The target is a thioredoxin family protein from a Chloroflexota bacterium: MRVELLYTDDDPSYMAARQNLVEVLNEDAFETTIQMIAVASEADAAFLAFPGSPTIRIDGEDIYSAGAGSVSMQRRAYPAEDLGSANSTIPGKALIRAALDQARGWSHGRRAGHGQASRPERQ

The starting binder is a nanobody, numbered sequentially along its chain: EVQLVESGGGLVQPGRSLTLSCAASGFLDDNDKIGWYRQAPGKQRELVAAIEGGRPPYADSVKGRFTISRDNAKNSIYLQMNSLRPEDTALYYCAARLIKPWTTYWGQGTQVTVSS

Computed backbone of the complex, before any changes:
């Protein structure tokens, strides 16, 4: 599994994004190195399809598909995880966790039981 | 899925030339981008050259010395590196950015060392 954090040097919050990512990876005891990729120019941003700082990709897929098709050197807005926050420039742990679960489809962790039988666990 | 394999790196003297090759396995669309990055020890990875329809972007430090080209029949790209300098010493990576799905693939890299 490949984990990448793309950022600009002038973004003061990318280390907080890294910390959230580290904490979520540690929850699942994942031994994965986070590849830190500094985006230094508009040409670099265009090549990487970088939609703004910070951006997290898991196996090349952006964890936040909305806005993932744009190109920008500016700060990226993420939905707030709690109802008291309007916007955030830091991707939340719930967003990261959901993306990791999708990337690990073969190693099904405990999932919410949508569509499961009325007694999800008998074992 | 796309795999990228670089070749052509080596040890050369300053002022000499090298040609790097990157062979892609898998299908690349005309809208997909492919290019070269490099990373020197202790430095950040930088974009060296890319093919993106029309004029290829080059890093300022390599303009006029490096030329990127593509052979669609062989599904390959090349980096012709002329007038090599010690500061060009780095691990050179091939990269491909696809838009369906939105994904970037990286090669393992080929070492270029420019030393007297």
């Amino acid at each position: 599994m490949r984990v990448e954090l793309l950022y600009t040097d002038d973004d003061p919050s990318y280390m907080a994004a890294r910390q959230n990512l580290v904490e979520v990876l540690n929850e699942d005891a994942f031994e994965t190195t986070i590849q830190m990729i500094a985006v230094a120019s508009e040409a670099d941003a265009a090549f990487l399809a970088f939609p703004g700082s910070p951006t997290i990709r898991i196996d090349g897929e952006d964890i936040y598909s909305a806005g993932a098709g744009s190109v920008s050197m500016q700060r990226r807005a993420y939905p707030a995880e709690d109802l008291g926050s309007a916007n955030s420039t830091i991707p939340g742990k719930a967003l990261i966790r959901a993306a990791l679960d999708q990337a690990r489809g073969w190693s099904h962790g405990r999932r919410a039981g949508h569509g499961q039988a009325s007694r999800p666990e008998r074992q | 899925e796309v795999q990228l394999v670089e070749s052509g790196g080596g040890l050369v003297q300053p002022g000499r030339s090298l040609t790097l090759s990157c062979a892609a396995s898998g299908f690349l669309d005309d809208n997909d981008k492919i290019g070269w990055y490099r990373q020197a020890p202790g430095k950040q990875r930088e974009l060296v050259a890319a093919i993106e329809g029309g004029r290829p972007p080059y890093a300022d430090s390599v303009k006029g010395r490096f030329t990127i080209s593509r052979d669609n029949a062989k599904n390959s790209i090349y980096l012709q590196m002329n007038s090599l300098r010690p500061e060009d010493t780095a691990l050179y990576y091939c990269a491909a950015r696809l838009i369906k799905p939105w994904t970037t693939y990286w090669g393992q890299g080929t070492q270029v060392t420019v030393s007297s």

Every structure and every effect on binding described here comes from computed models of the complex, not from measurement.

## Step 1: E52Q, R97F, W102S

Q: What happens when the binder takes E52Q in CDR2, with R97F and W102S in CDR3?

A: Predicted binding is stronger, and this variant becomes the incumbent. The starting design has no reliable docking position, but now Phe97 lies against target Phe47, Leu48 and Ala49. Binder Ser102 rests on target Gly60, and binder Gln52 grazes target Phe47. An aromatic ring plausibly suits that nonpolar patch better than a charged arginine, though no single mutation can claim the gain.

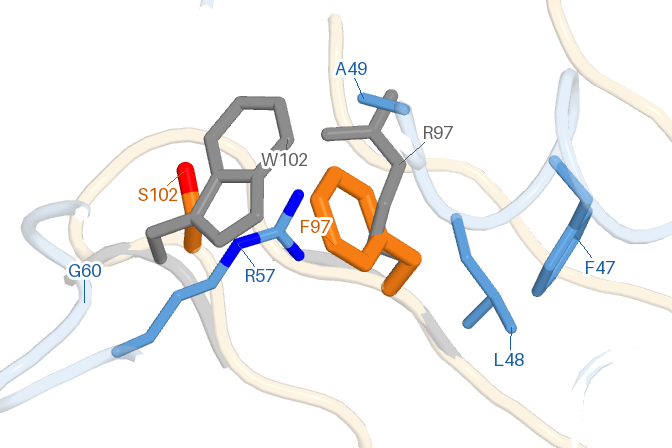
R97F and W102S, with the old binder overlaid on the new pose, show old side chains in gray, new ones in orange, and target Phe47, Leu48, Ala49, Arg57 and Gly60 in blue. In every panel, a dashed line is a polar contact in that particular model; a bond that most other predictions lack is treated as absent in the text.

## Step 2: F97L, Y105E

Q: How does the binder fare with F97L and Y105E, both in CDR3?

A: Predicted binding is about the same, so the incumbent stays. Leu97 keeps target Leu48 and Ala49 but loses Phe47, while binder Glu105 forms a salt bridge with target Arg2, which the tyrosine only brushes. The pose shifts, bringing in the binder's Leu47 and Trp106 at the expense of contacts from its Ser102, Thr103 and Thr104. Gains and losses seem to cancel.

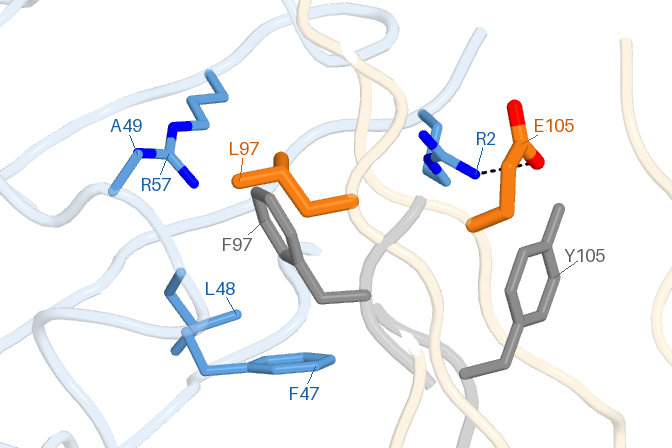
F97L and Y105E appear with target Arg2, Phe47, Leu48 and Ala49.

## Step 3: A96F, F97I

Q: What about the adjacent CDR3 mutations A96F and F97I?

A: This is a poorer predicted binder, and it no longer docks convincingly. Ala96 has no steady target contact, so a ring there may disturb the loop itself. Branched isoleucine may also cover target Phe47, Leu48 and Ala49 less well than phenylalanine does.

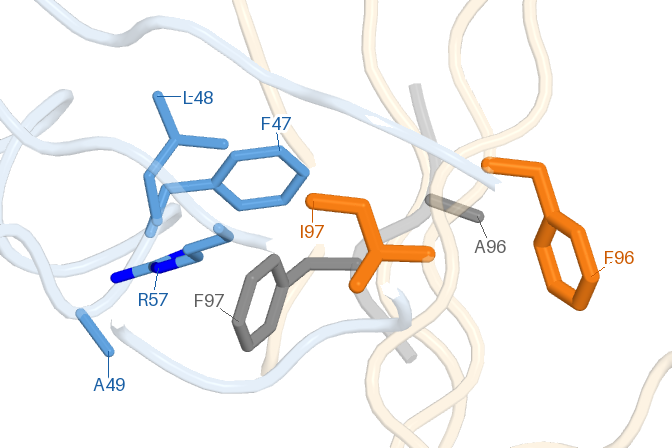
F97I and A96F are drawn with target Phe47, Leu48, Ala49 and Arg57.

## Step 4: G35A, Q52Y, A96P

Q: Suppose each loop changes, with G35A in CDR1, Q52Y in CDR2 and A96P in CDR3. What follows?

A: Predicted binding is far weaker, with no dependable pose. Binder Gly35 and Gln52 both lightly touch target Phe47, so enlarging them could crowd that ring. Proline could separately distort the backbone at the base of CDR3.

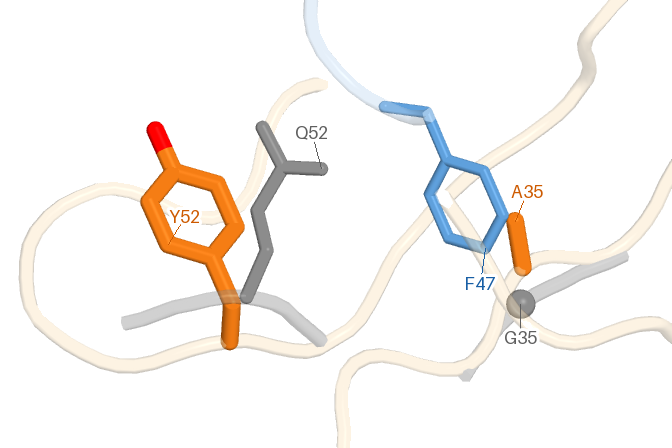
Q52Y and G35A are overlaid on the earlier pose beside target Phe47.

## Step 5: Q52R, S102H, T104N

Q: Where does Q52R lead when joined by S102H and T104N in CDR3?

A: The predicted effect is strongly negative, and the binder's placement becomes uncertain. In the incumbent, Thr104 makes a backbone hydrogen bond to target Glu4 and leans on target Leu48, while small Ser102 fits against target Gly60. Either fit may suffer, and the new arginine adds charge near target Phe47.

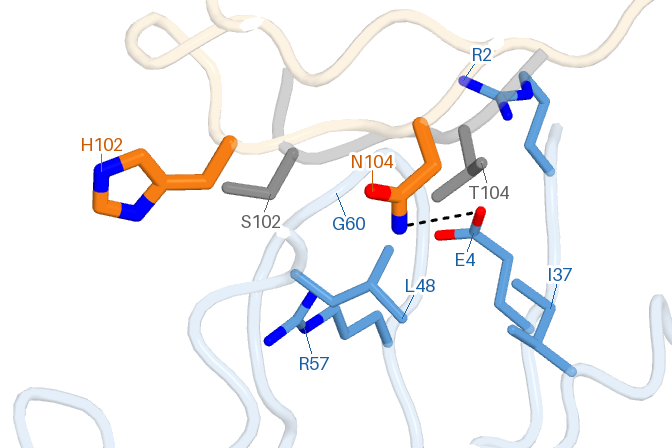
T104N and S102H are shown with target Arg2, Glu4, Leu48 and Gly60.

## Step 6: T104I

Q: What does T104I do alone?

A: The predicted effect is roughly neutral, and the mutation is not kept. Ile104 still meets target Leu48 but loses the backbone hydrogen bond to target Glu4, while binder Leu47 gains contact with target Phe47. Isoleucine branches as threonine does, which may be why it is tolerated.

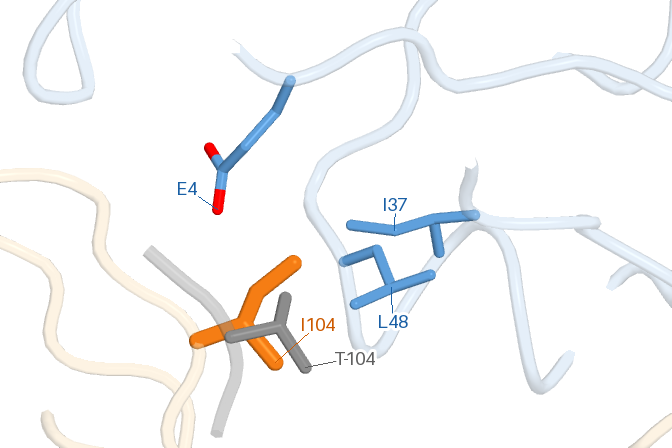
T104I is pictured with target Glu4, Ile37 and Leu48.

## Step 7: T104R

Q: And T104R, at the same position?

A: It gives a much poorer predicted binder. Arginine might be expected to pair with target Glu4, yet no credible complex emerges. Since threonine and isoleucine both fit, a long, charged side chain probably sits badly beside target Leu48.

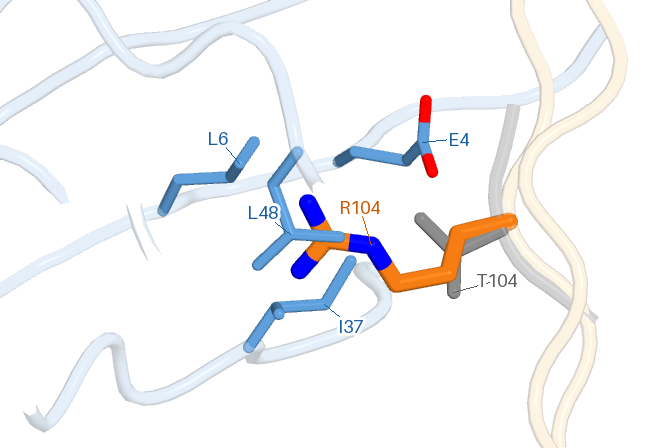
T104R is placed on the earlier pose among target Glu4, Leu6, Ile37 and Leu48.

## Step 8: K33W, Y105E

Q: What comes of pairing K33W in CDR1 with Y105E?

A: Predicted binding is much weaker, and the docking is unresolved. The incumbent's Lys33 hydrogen bonds to the backbone of target Ala46 and Phe47 and lies against the latter, a double role that rigid tryptophan is unlikely to fill. Y105E is tolerated in step 2, so suspicion falls on K33W, although it is not tested alone.

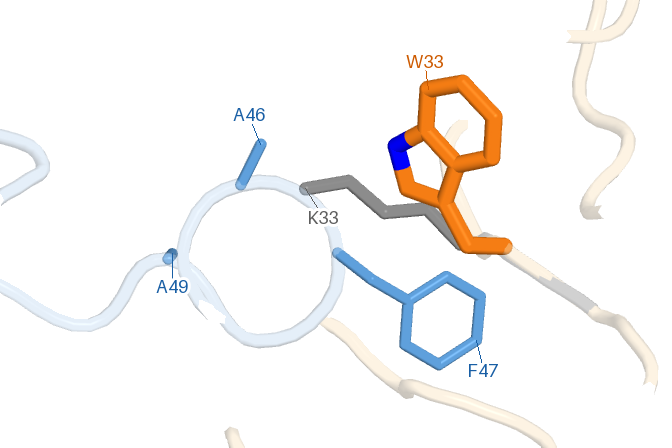
K33W is overlaid on the earlier pose with target Ala46, Phe47 and Ala49.

## Step 9: T103L

Q: How does the single CDR3 mutation T103L turn out?

A: The predicted effect is positive, and Leu103 joins the incumbent. Threonine here rests on target Arg2, whereas leucine reaches target Asp59 and Gly60. Binder Thr104 rearranges, leaving target Leu48 and hydrogen bonding to target Arg2 through the backbone and to Glu4 in a new way. Binder Gln44 picks up target Ala38, and binder Ser102 loses its packing against Gly60. The longer nonpolar side chain seems to reseat the loop.

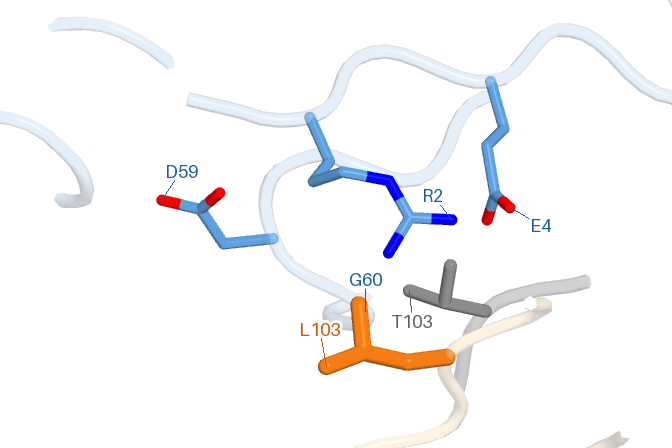
T103L appears with target Arg2, Glu4, Asp59 and Gly60.

## Step 10: G35F

Q: What if CDR1 takes G35F?

A: The variant is a far poorer predicted binder and finds no settled position. Binder Gly35 only skims target Phe47, but its lack of a side chain may be what leaves room for that ring. The loss with G35A among the mutations of step 4 fits this reading.

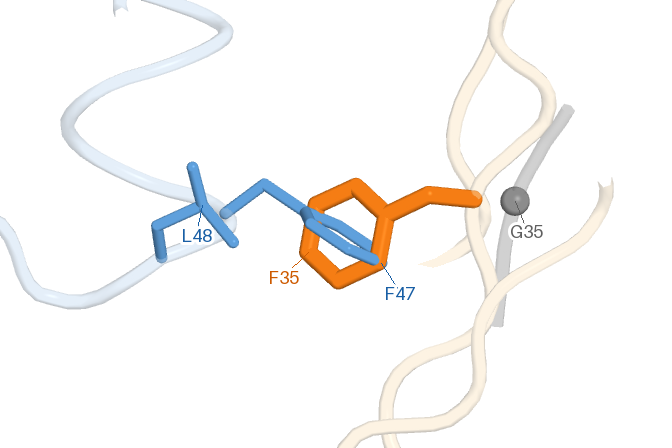
G35F is set on the earlier pose beside target Phe47 and Leu48.

## Step 11: F97Y, T104F, Y105F

Q: How do the aromatic substitutions F97Y, T104F and Y105F behave together?

A: Predicted binding is weaker, without a trustworthy pose. Phe104 lacks the hydroxyl that threonine can offer target Glu4, and Tyr97 brings a polar group to a nonpolar patch. Either could matter more than changing binder Tyr105, which hardly meets target Arg2.

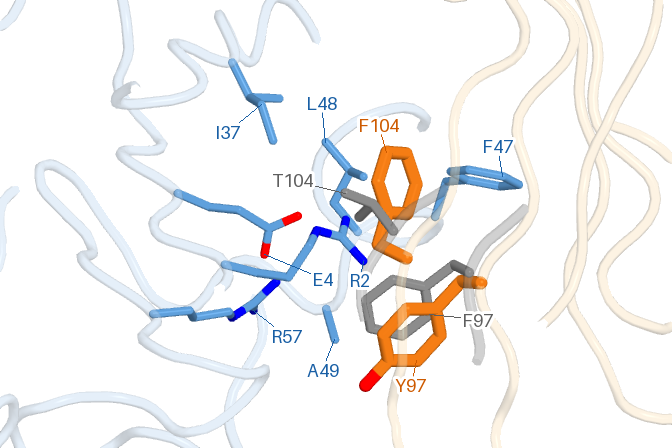
T104F and F97Y are overlaid on the earlier pose with target Arg2, Glu4, Phe47 and Leu48.

## Step 12: P56T, S102M, T104D

Q: What results from P56T in CDR2, combined with S102M and T104D?

A: The predicted effect is sharply negative, leaving no clear binding mode. Asp104 would put a negative charge beside target Glu4, threonine's hydrogen bond partner. Methionine may also upset the backbone hydrogen bond between binder Ser102 and target Gly60. Binder Pro56 has no lasting contact to lose.

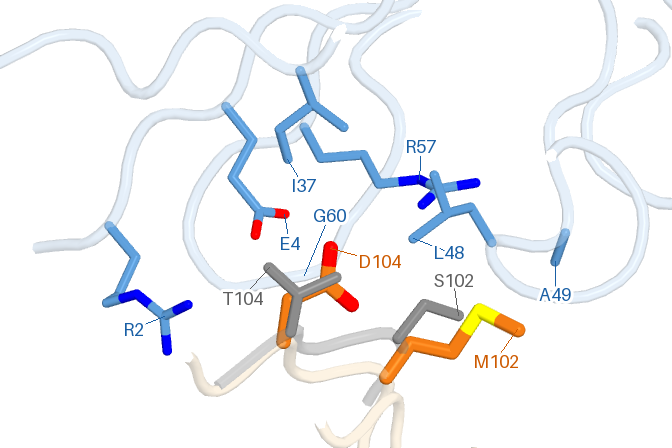
T104D and S102M are placed on the earlier pose with target Arg2, Glu4, Leu48 and Gly60.

## Step 13: D30S, P101T, T104D

Q: Now take D30S in CDR1, with P101T and T104D in CDR3. Which way does it go?

A: Predicted binding is far weaker, and the binder cannot be placed with confidence. The incumbent's Asp30 makes no steady contact, and its Pro101 just brushes target Gly60 and Glu61. T104D is shared with the previous step, making repulsion from target Glu4 a likely but unproven cause.

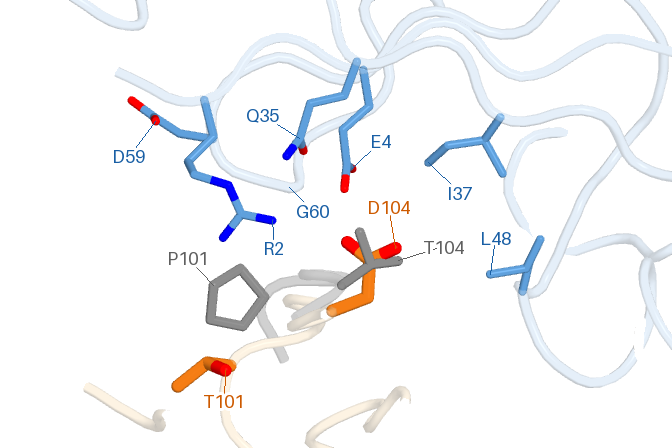
T104D and P101T are set on the earlier pose with target Arg2, Glu4, Asp59 and Gly60.

## Step 14: S102T, L103K

Q: What do the CDR3 neighbours S102T and L103K do?

A: They make a poorer predicted binder whose docking is in doubt. Lysine could in principle pair with target Asp59, but it replaces leucine's nonpolar contact there and brings positive charge near target Arg2. Threonine's extra branch may also strain the backbone bond to target Gly60.

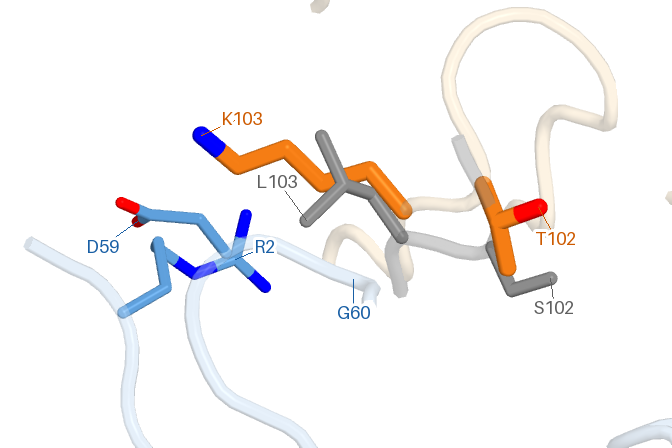
L103K and S102T are overlaid on the earlier pose with target Arg2, Asp59 and Gly60.

## Step 15: Q52F, S102T

Q: And if S102T comes with Q52F instead?

A: Predicted binding is much weaker, and no pose is convincing. Binder Gln52 by now sits against target Phe47, and there may be no room for another ring, as with Q52Y earlier. S102T could contribute by disturbing the bond to target Gly60.

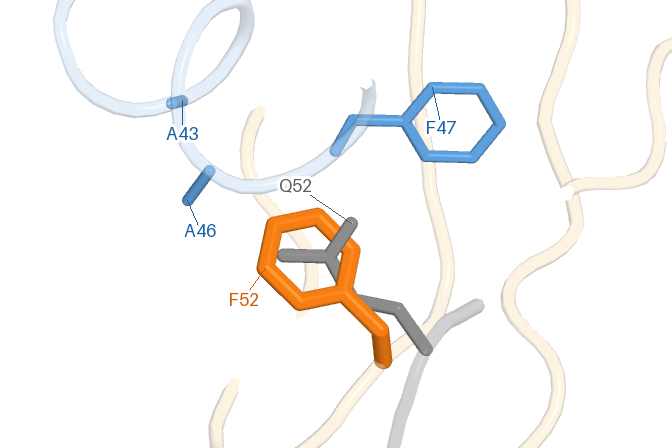
Q52F is drawn with target Ala43, Ala46 and Phe47.

## Step 16: D29S, P101T

Q: What is the effect of D29S in CDR1 together with P101T?

A: This is a far better predicted binder, and both mutations pass into the incumbent. Position 29 has no steady target contact before or after, and Thr101 only grazes target Asp59 and Gly60, where proline grazes Gly60 and Glu61. Elsewhere, binder Leu103 adds target Arg2, binder Gln44 moves from target Ala38 to Ala40, and binder Ser102 trades its backbone bond with Gly60 for packing. These small changes do not readily explain so large a gain.

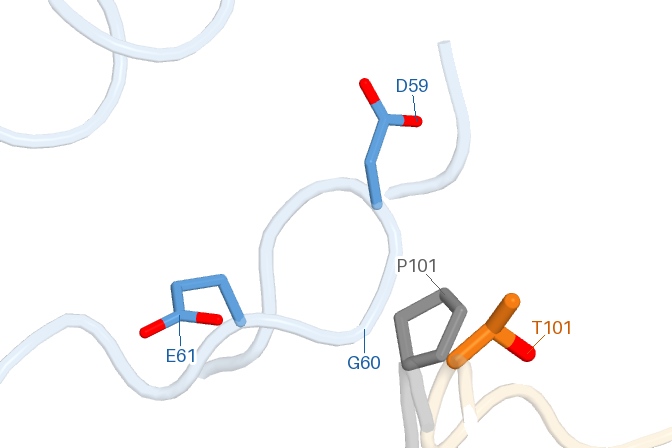
P101T appears with target Asp59, Gly60 and Glu61.

## Step 17: F97R, S102D, L103D

Q: How does CDR3 respond to the charges of F97R, S102D and L103D?

A: The predicted effect is strongly negative, and the incumbent stands. Arg97 still touches target Phe47 and Leu48, but loses Ala49 and lies near the like charge of target Arg57. Binder Asp103 forms a salt bridge with target Arg2 in place of leucine's broader packing, Asp102 scarcely reaches target Gly60, and binder Thr104 loses its hydrogen bonds. The salt bridge apparently cannot repay these losses.

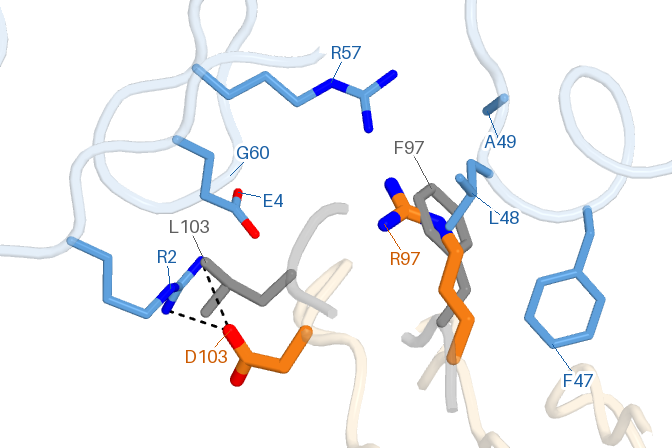
F97R and L103D are shown with target Arg2, Glu4, Phe47, Leu48 and Arg57.

## What the target asks of a binder

The best design overall comes from step 16 and carries D29S, E52Q, R97F, P101T, W102S and T103L. It is a far better predicted binder than the start, with a confidently modelled interface.

Its sequence is: EVQLVESGGGLVQPGRSLTLSCAASGFLSDNDKIGWYRQAPGKQRELVAAIQGGRPPYADSVKGRFTISRDNAKNSIYLQMNSLRPEDTALYYCAAFLIKTSLTYWGQGTQVTVSS

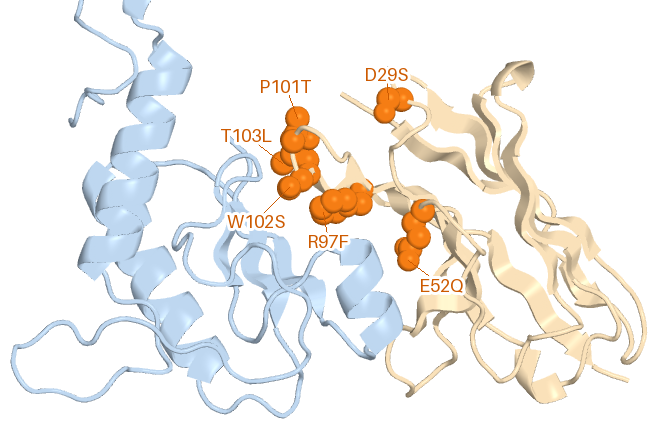
The whole complex shows the target in pale blue and the binder in pale orange, with side chains that differ from the start as orange spheres.

The predictions favor a binder that surrounds target Phe47, here with its own Lys33, Tyr37, Leu47, Ala50, Ala95 and Phe97. Position 97 suits a nonpolar side chain, with phenylalanine also covering target Leu48 and Ala49. Polar groups anchor this patch: Lys33 hydrogen bonds to the target backbone, framework Tyr37 to target Asp44, and framework Gln44 to target Asp9.

Along CDR3, the models favor small Ser102 against target Gly60, nonpolar Leu103 across target Arg2, Asp59 and Gly60, and compact Thr104 hydrogen bonding to target Arg2 and Glu4.

They most clearly disfavor a bulky ring at binder position 35 and arginine at 104. Combined mutations also argue, less directly, against aromatic rings at 33 and 52, larger residues at 102, and charges at 97, 103 and 104, even where an opposite charge lies nearby on the target.